Mutating a minibinder against a bacterial RelE/ParE family toxin

Target, a type II toxin-antitoxin system toxin: MIDRTKKLPARFYMNPAGRMPVREWILELPQADRHRIGVDIQRVEFGWPIGRPHCAPLGHGLWEVRSALDSSRIARVIFCMGEGHMILLHGFIKKTQKTPQTDIDLALKRKKEVS

Starting binder, 71 residues: QDDPGDFFDNYFMASEILSEYLSGKSPSKKKLSKKEIKALLKFVKWAMKNNPEQKKFWSLAYKVLKKLLKR

A model of the two together, with the target as the first chain:
């Protein structure tokens, strides 16, 4: 018997053209950034439910994974839940304390597509 | 620090392979060549040591990848 299930396995949002914007975005980042983000997503997958500072609710069925990067940058990956997965909707790096509304709006649009 | 590969890409690749294997679906032979499987095995051995919180996951990934290499 193989014994390992993630508490909330990640799935990348796929647009109608078959592309995965979050995955593509992460792969364009420097290796150190990709490493940190990958570890933080893994932490949520195996540790869900998990709170601040790693994961925070944004409202409207959205959460974000936060990754502290070099030079005081913060990577944020917005997700929703569907079909037993955390569906990774949108990722960005901004220094602001509050998640900008434009990023939330994009994630909400994508959430409606997968709902 | 001998990082044999990209953690992000290798972790999610290993995750997909395990998910397919555990679900009983036919593994996709077009997804990884023998060379790619060997490279991922090298990363998995590194990860057992450097990501010990998830050692069970990596140990299972190792076993499955070894089986795929034998085909």
């Amino acid at each position: 018997m193989i014994d390992r299930t993630k508490k909330l396995p990640a799935r990348f949002y796929m647009n109608p053209a078959g592309r995965m914007p979050v995955r593509e975005w992460i792969l364009e980042l420097p290796q150190a950034d990709r490493h940190r983000i990958g570890v933080d997503i893994q932490r949520v997958e195996f540790g869900w439910p998990i709170g601040r500072p790693h994961c925070a609710p944004l409202g409207h069925g959205l959460w974000e994974v936060r990754s502290a990067l070099d030079s005081s940058r913060i990577a944020r990956v917005i997700f929703c839940m569907g079909e037993g997965h955390m569906i990774l909707l949108h990722g960005f790096i901004k220094k602001t304390q509050k998640t900008p509304q434009t990023d939330i709006d994009l994630a909400l649009k994508r959430k409606k597509e997968v709902s | 620090q001998d990082d044999p590969g990209d953690f992000f890409d290798n972790y999610f690749m290993a995750s997909e392979i395990l998910s397919e294997y555990l679900s009983g679906k036919s593994p996709s032979k077009k997804k990884l060549s023998k060379k790619e499987i060997k490279a991922l095995l090298k990363f998995v051995k590194w990860a057992m040591k450097n990501n010990p919180e998830q050692k069970k996951f990596w140990s299972l990934a190792y076993k499955v990848l070894k089986k795929l290499l034998k085909r």

The target site combines a helical surface (R23, I26, L27, Q31, R34, H35, G38, V39, I41, Q42, R43, E45, F46), strand residues A10 and F12, and an N-terminal loop (M1 to R4, and K6). All structures and binding effects here are computed predictions, not experimental findings.

Each design mutates the working design, initially the starting binder, and replaces it only if predicted to bind better. Mutated residues always belong to the binder.

Design 1. In helix 1, D9 forms a salt bridge with target R23 and L22 rests on target I2; loop residue S28 and helix 2 residue A39 have no steady partners. Where does D9→E, L22→E, S28→G, A39→K land relative to the starting binder? Prediction: above it, making this the working design. E9 trades the bridge for packing against target L27, E22 still meets I2, and G28 and K39 remain unengaged. No single mutation can be credited.

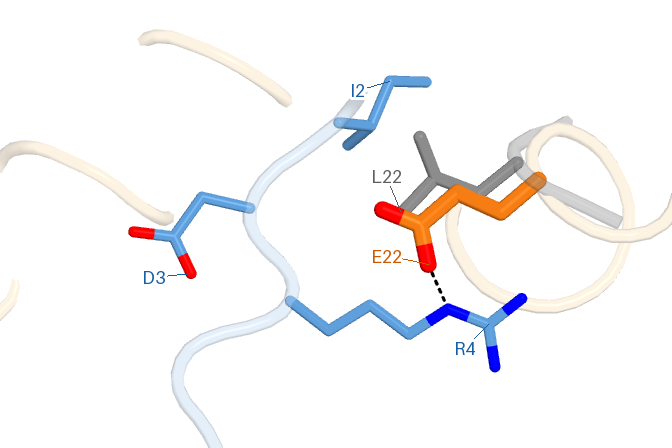
L22→E near target I2, D3 and R4, with the old side chain gray, the new one orange and target residues blue. Dashes in these pictures mark polar contacts in a single prediction; the text follows the consensus of the predictions, so the two can differ.

Design 2. S19, in helix 1, makes no lasting target contact. Would S19→R hurt the binder's grip? Prediction: no, binding should hold steady. The arginine comes close to target R11, but the like charges appear tolerable here.

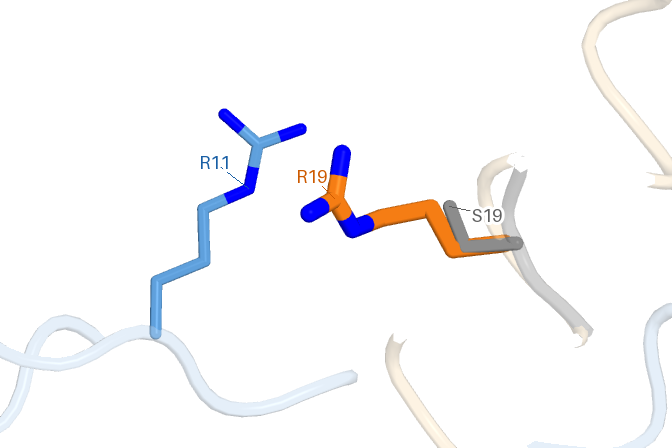
S19→R with target R11.

Design 3. Loop residue Q54 lies against target Q42 and F46. True or false: Q54→Y would outperform the working design. Prediction: true, and it becomes the working design. Y54 keeps both partners and adds target I2, probably because its ring offers more nonpolar surface. Binder E53 gains a backbone hydrogen bond with I2, and binder K56 settles against target M1 and R4. Meanwhile, binder Y21 and E22 leave I2, and binder F57 leaves target K6.

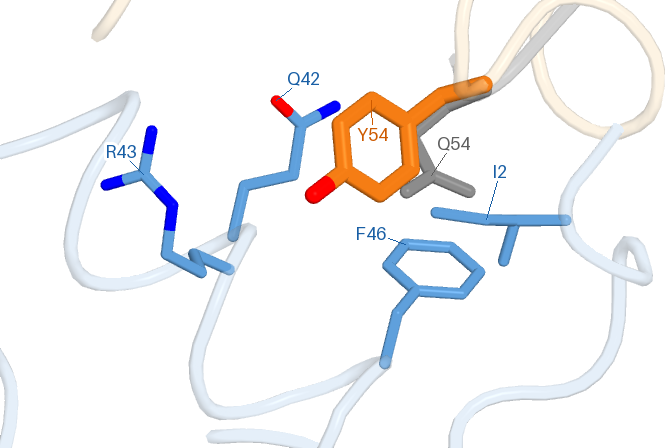
Q54→Y with target I2, Q42, R43 and F46.

Design 4. In helix 1, F7 covers target H35, G38 and V39, E9 touches target L27, and Y11 hydrogen-bonds to target K6 and E45 while packing against Q42, E45 and F46. Loop residue N51 hydrogen-bonds to target Q42. Does F7→I, E9→Q, Y11→G, N51→H make a better binder? Prediction: no, a far poorer one. No reliable bound arrangement emerges. Removing two aromatic rings is a plausible cause, though the mutations' effects cannot be separated.

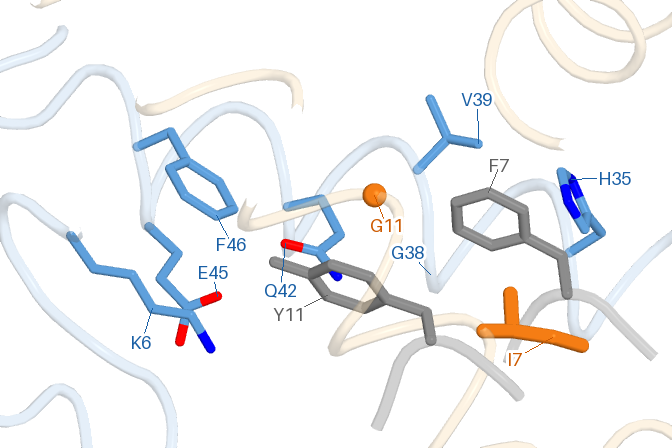
F7→I and Y11→G with target K6, H35, G38, V39, Q42, E45 and F46.

Design 5. Along helix 1, Y11 and S15 both hydrogen-bond to target K6, and E22 now forms a salt bridge with target R4. In the loop, E53 bonds to target I2 through its backbone. Does Y11→F, S15→M, E22→D, E53→D favor binding or disfavor it? Prediction: it strongly disfavors it. The binder's placement becomes uncertain. Losing both hydroxyls near K6 may matter, but this design cannot single out a cause.

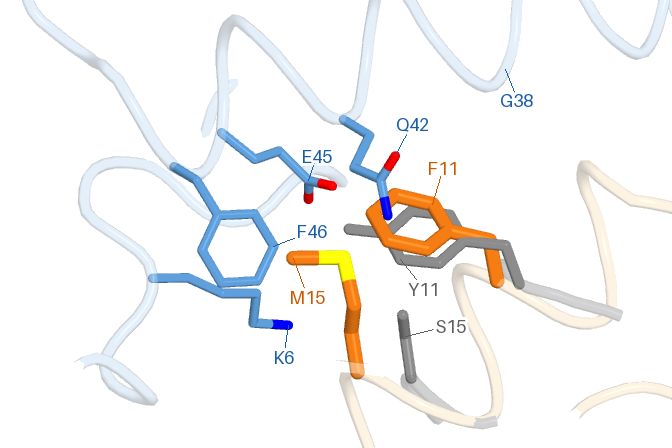
Y11→F and S15→M with target K6, G38, Q42, E45 and F46.

Design 6. Y11 offers its ring to target Q42, E45 and F46, and hydrogen-bonds to K6 and E45. Does Y11→F alone sacrifice binding strength? Prediction: yes, a great deal. No convincing complex forms. Only the hydroxyl is missing, suggesting that its bonds to those charged residues are crucial. This mutation could by itself account for design 5.

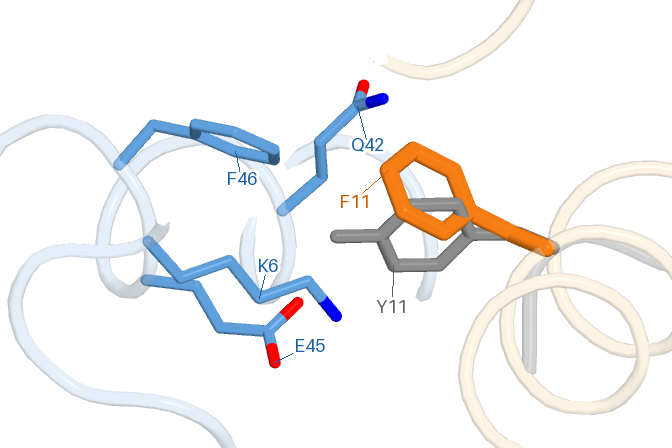
Y11→F laid onto the earlier design's pose, with target K6, Q42, E45 and F46.

Design 7. The same tyrosine reaches from helix 1 to target K6 and E45. Where does Y11→S land relative to the working design? Prediction: far below it, with no dependable binding arrangement. Serine has a hydroxyl but is presumably too short to deliver it, and it lacks the ring's packing. The position seems to need both features.

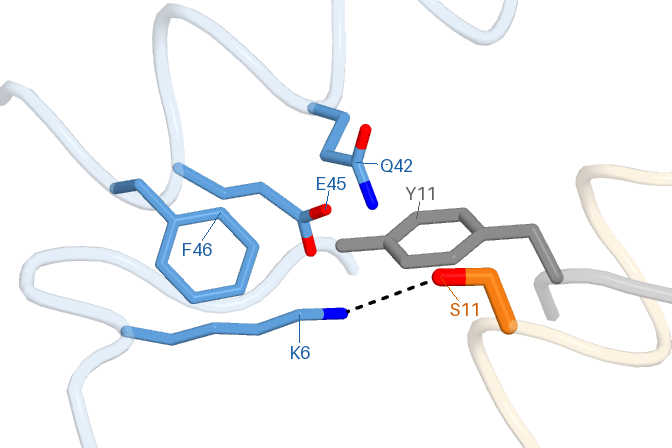
Y11→S with target K6, Q42, E45 and F46.

Design 8. Y62, in helix 3, has no regular target partner. Would Y62→E weaken the binder's hold? Prediction: no, binding should be about the same. Glutamate finds no partner either, which likely explains why so different a side chain is tolerated.

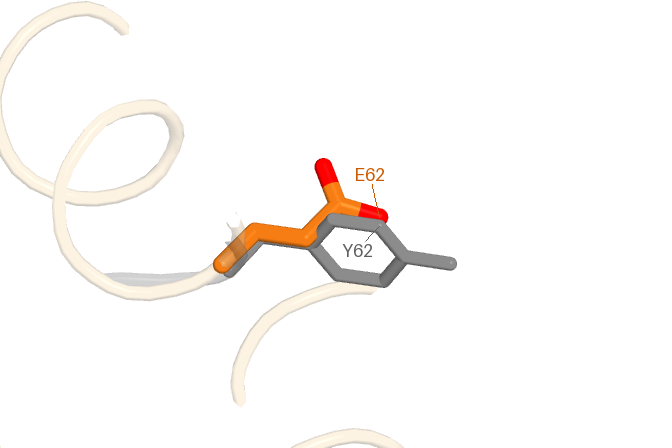
Y62→E, with no target residue near enough to draw.

Design 9. K38, in helix 2, sits clear of the target. True or false: K38→R would outperform the working design. Prediction: false, the two would roughly tie. Arginine preserves the positive charge and also stays out of the interface.

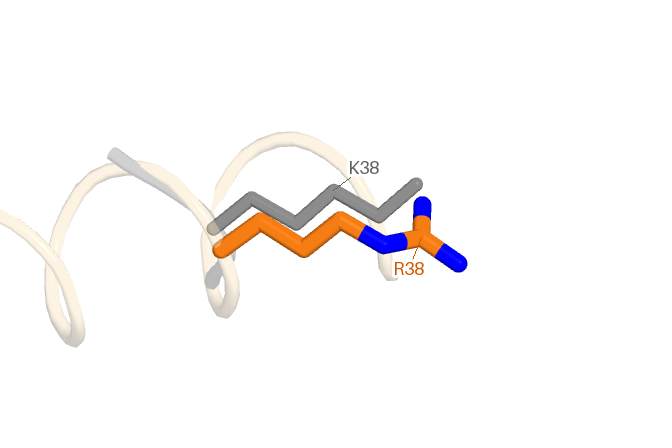
K38→R, with no target residue within drawing range.

Design 10. D3, in the binder's opening loop, hydrogen-bonds to target Q31. Is the D3→V version a better binder? Prediction: no, they are on par. Valine loses that bond, while binder E53 picks up packing against target I2. The bond to Q31 seems dispensable, perhaps because water can readily replace it.

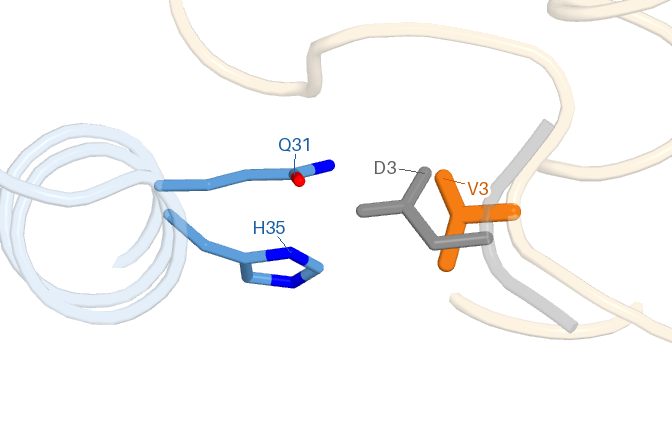
D3→V with target Q31 and H35.

Design 11. Binder D3 bonds to target Q31. In helix 1, F7 covers target H35, G38 and V39, and binder F12 meets target F12 and I41; in helix 3, F57 touches target F46. Does D3→W, F7→Y, F12→W, F57→P favor or disfavor binding? Prediction: it heavily disfavors it. The complex cannot be modelled with confidence. Larger aromatics may crowd the interface and proline may disrupt helix 3, but neither explanation is isolated.

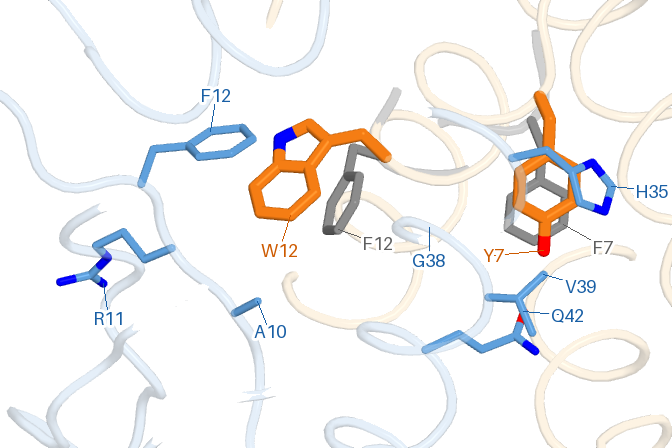
F7→Y and F12→W with target A10, F12, H35, G38 and V39.

Design 12. M13 lies in helix 1 without steadily touching the target. Does M13→E cost binding strength? Prediction: no, strength is preserved. E13 is likewise unengaged, and binder E53 gains packing against target I2. Even the main contact helix apparently accepts a new charge at an uninvolved position.

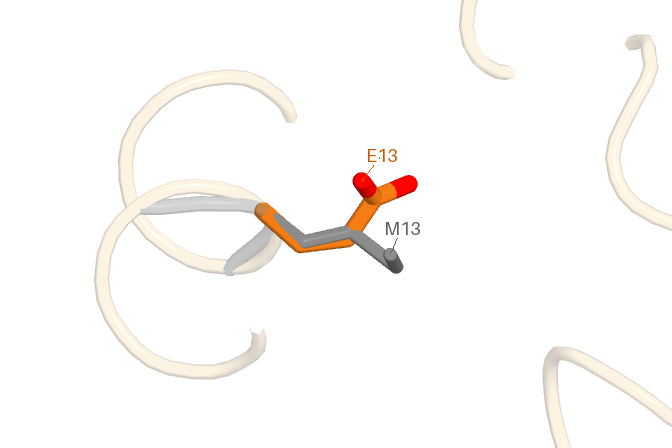
M13→E, with no target residue close enough to show.

Design 13. W58, in helix 3, only grazes target Q42. Where does W58→F stand against the working design? Prediction: far below it. F58 still grazes Q42 and binder F57 regains target K6, but binder N51 loses its hydrogen bond to Q42, and binder E53 and Y54 lose target I2. The tryptophan's own contact does not explain this; its bulk may brace the neighboring loop.

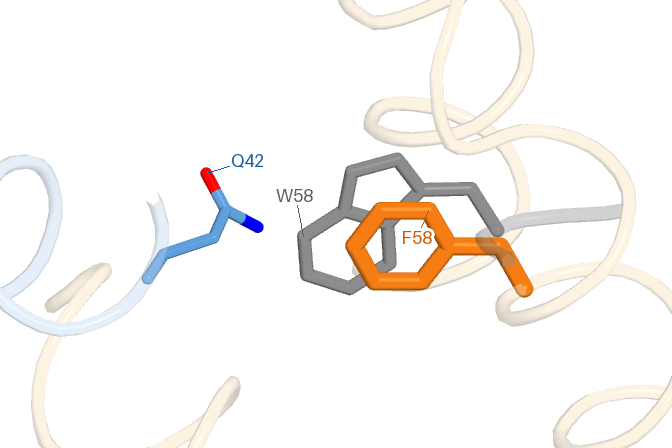
W58→F with target Q42.

Design 14. F8, in helix 1, nestles among target F12, R23, I26, L27 and R34. Would F8→D hurt the binder's grip? Prediction: yes, severely. No credible bound position is found. Despite the nearby arginines, this pocket probably needs nonpolar bulk, and aspartate would leave a cavity while burying a charge.

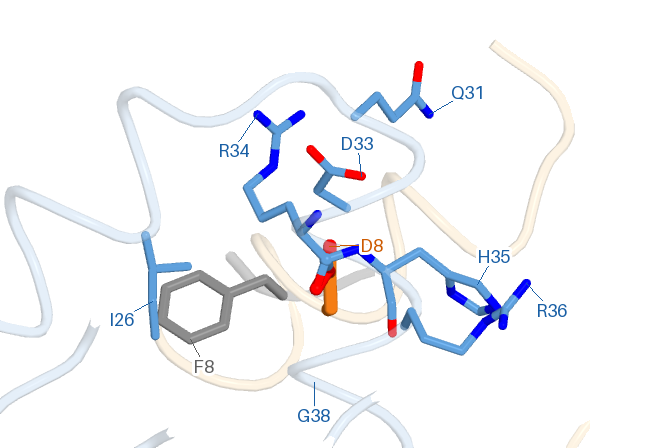
F8→D with target I26, Q31, R34, H35 and G38.

Design 15. F7, in helix 1, lies over target H35, G38 and V39. True or false: F7→Q would outperform the working design. Prediction: false, it would fall far short. How the binder sits becomes unclear. Glycine's lack of a side chain leaves room for a flat ring, which flexible, polar glutamine probably cannot replace.

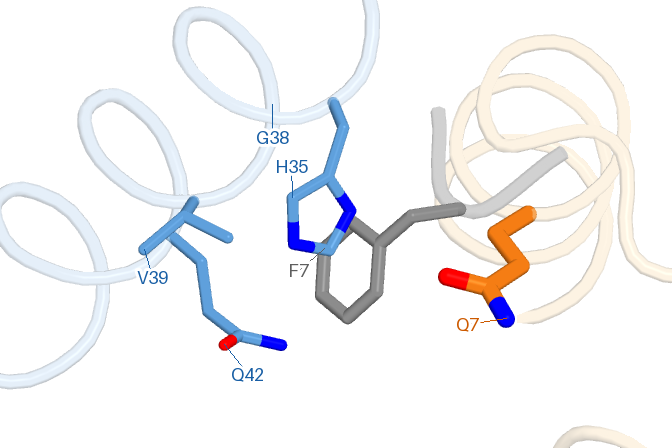
F7→Q with target H35, G38, V39 and Q42.

Design 16. D6, just before helix 1, forms a salt bridge with target R34. Does D6→Q give a better binder? Prediction: no, a much poorer one. Q6 finds no stable partner, and binder E53 loses its bond to target I2. New backbone hydrogen bonds, from binder P4 to target H35 and binder G5 to target R34, apparently cannot make up for the missing charge pair.

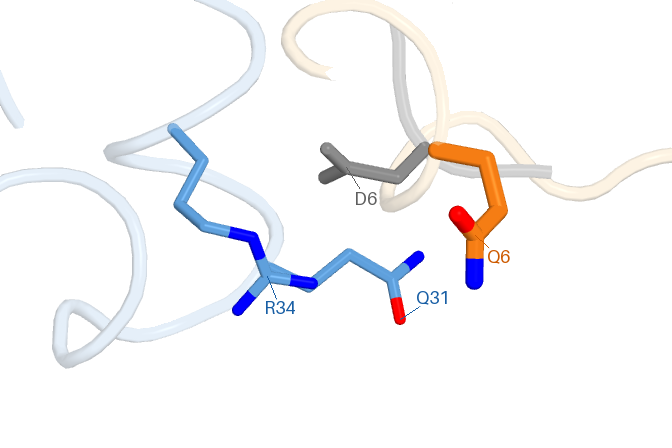
D6→Q with target Q31 and R34.

Design 17. E9 rests against target L27, while I17 in helix 1 and loop residues G24 and P52 have no steady contacts. Does E9→R, I17→V, G24→I, P52→K help or hinder binding? Prediction: it greatly hinders it. R9 approaches target R23 and R34, and the other new residues remain unengaged. Binder D3 gains a hydrogen bond to target H35, but binder E53, Y54 and K56 lose contacts with target I2 or M1. Charge repulsion is plausible, as are distorted loops.

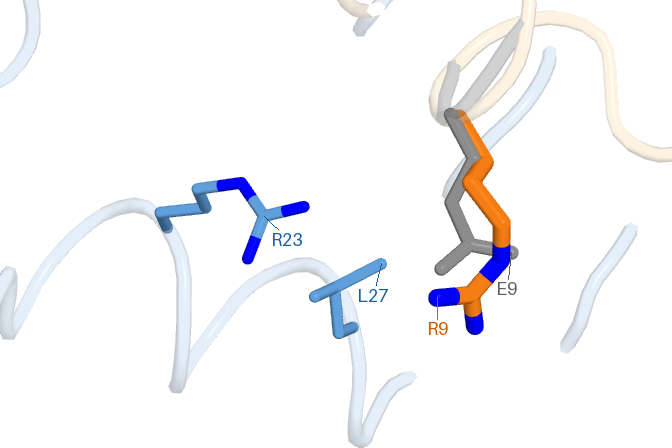
E9→R with target R23 and L27.

Design 18. K56, in helix 3, leans on target M1 and R4. Does K56→A sacrifice binding strength? Prediction: no, it stays about level. Alanine keeps R4 but loses M1, and binder E53's backbone bond to target I2 disappears. Neither contact seems essential, so losing that bond probably does not by itself explain designs 13, 16 and 17.

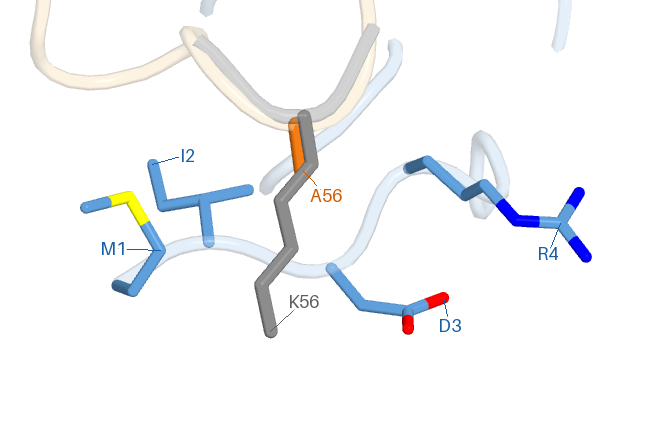
K56→A with target M1, I2, D3 and R4.

The best overall is design 3, carrying D9→E, L22→E, S28→G, A39→K and Q54→Y. It is predicted to bind far better than the starting binder, with a confidently modelled interface.

Final sequence: QDDPGDFFENYFMASEILSEYESGKSPGKKKLSKKEIKKLLKFVKWAMKNNPEYKKFWSLAYKVLKKLLKR

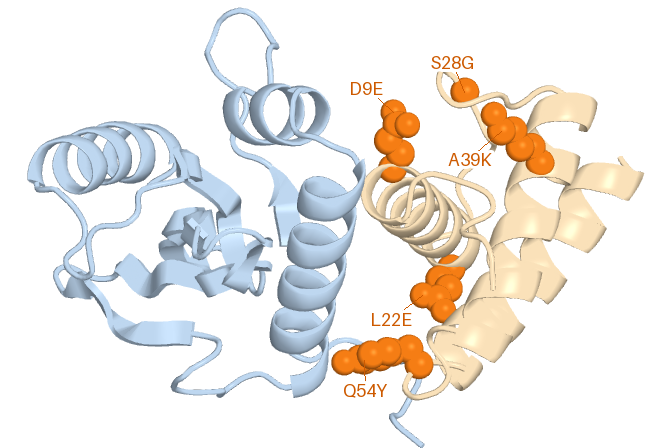
The final complex, with the target pale blue, the binder pale orange and side chains that differ from the start as orange spheres.

What does this target want from a binder? The predictions favor phenylalanine at binder position 7, over target G38, and at 8, in the pocket by target I26 and L27. They favor tyrosine at 11, with its ring against target F46 and its hydroxyl reaching K6 and E45, and aspartate at 6, opposite target R34. Tyrosine at 54 improves predicted binding by spanning target I2 and F46, and tryptophan at 58 may support it from within the binder.

The predictions argue against polar replacements at 7 and 8, losing the hydroxyl or ring at 11, neutralizing 6 and shrinking 58. Positive charge at 9 is suspect, though tested only alongside other mutations. Binder positions 3, 13, 19, 38, 56 and 62 tolerate the single substitutions tried, with no predicted gain.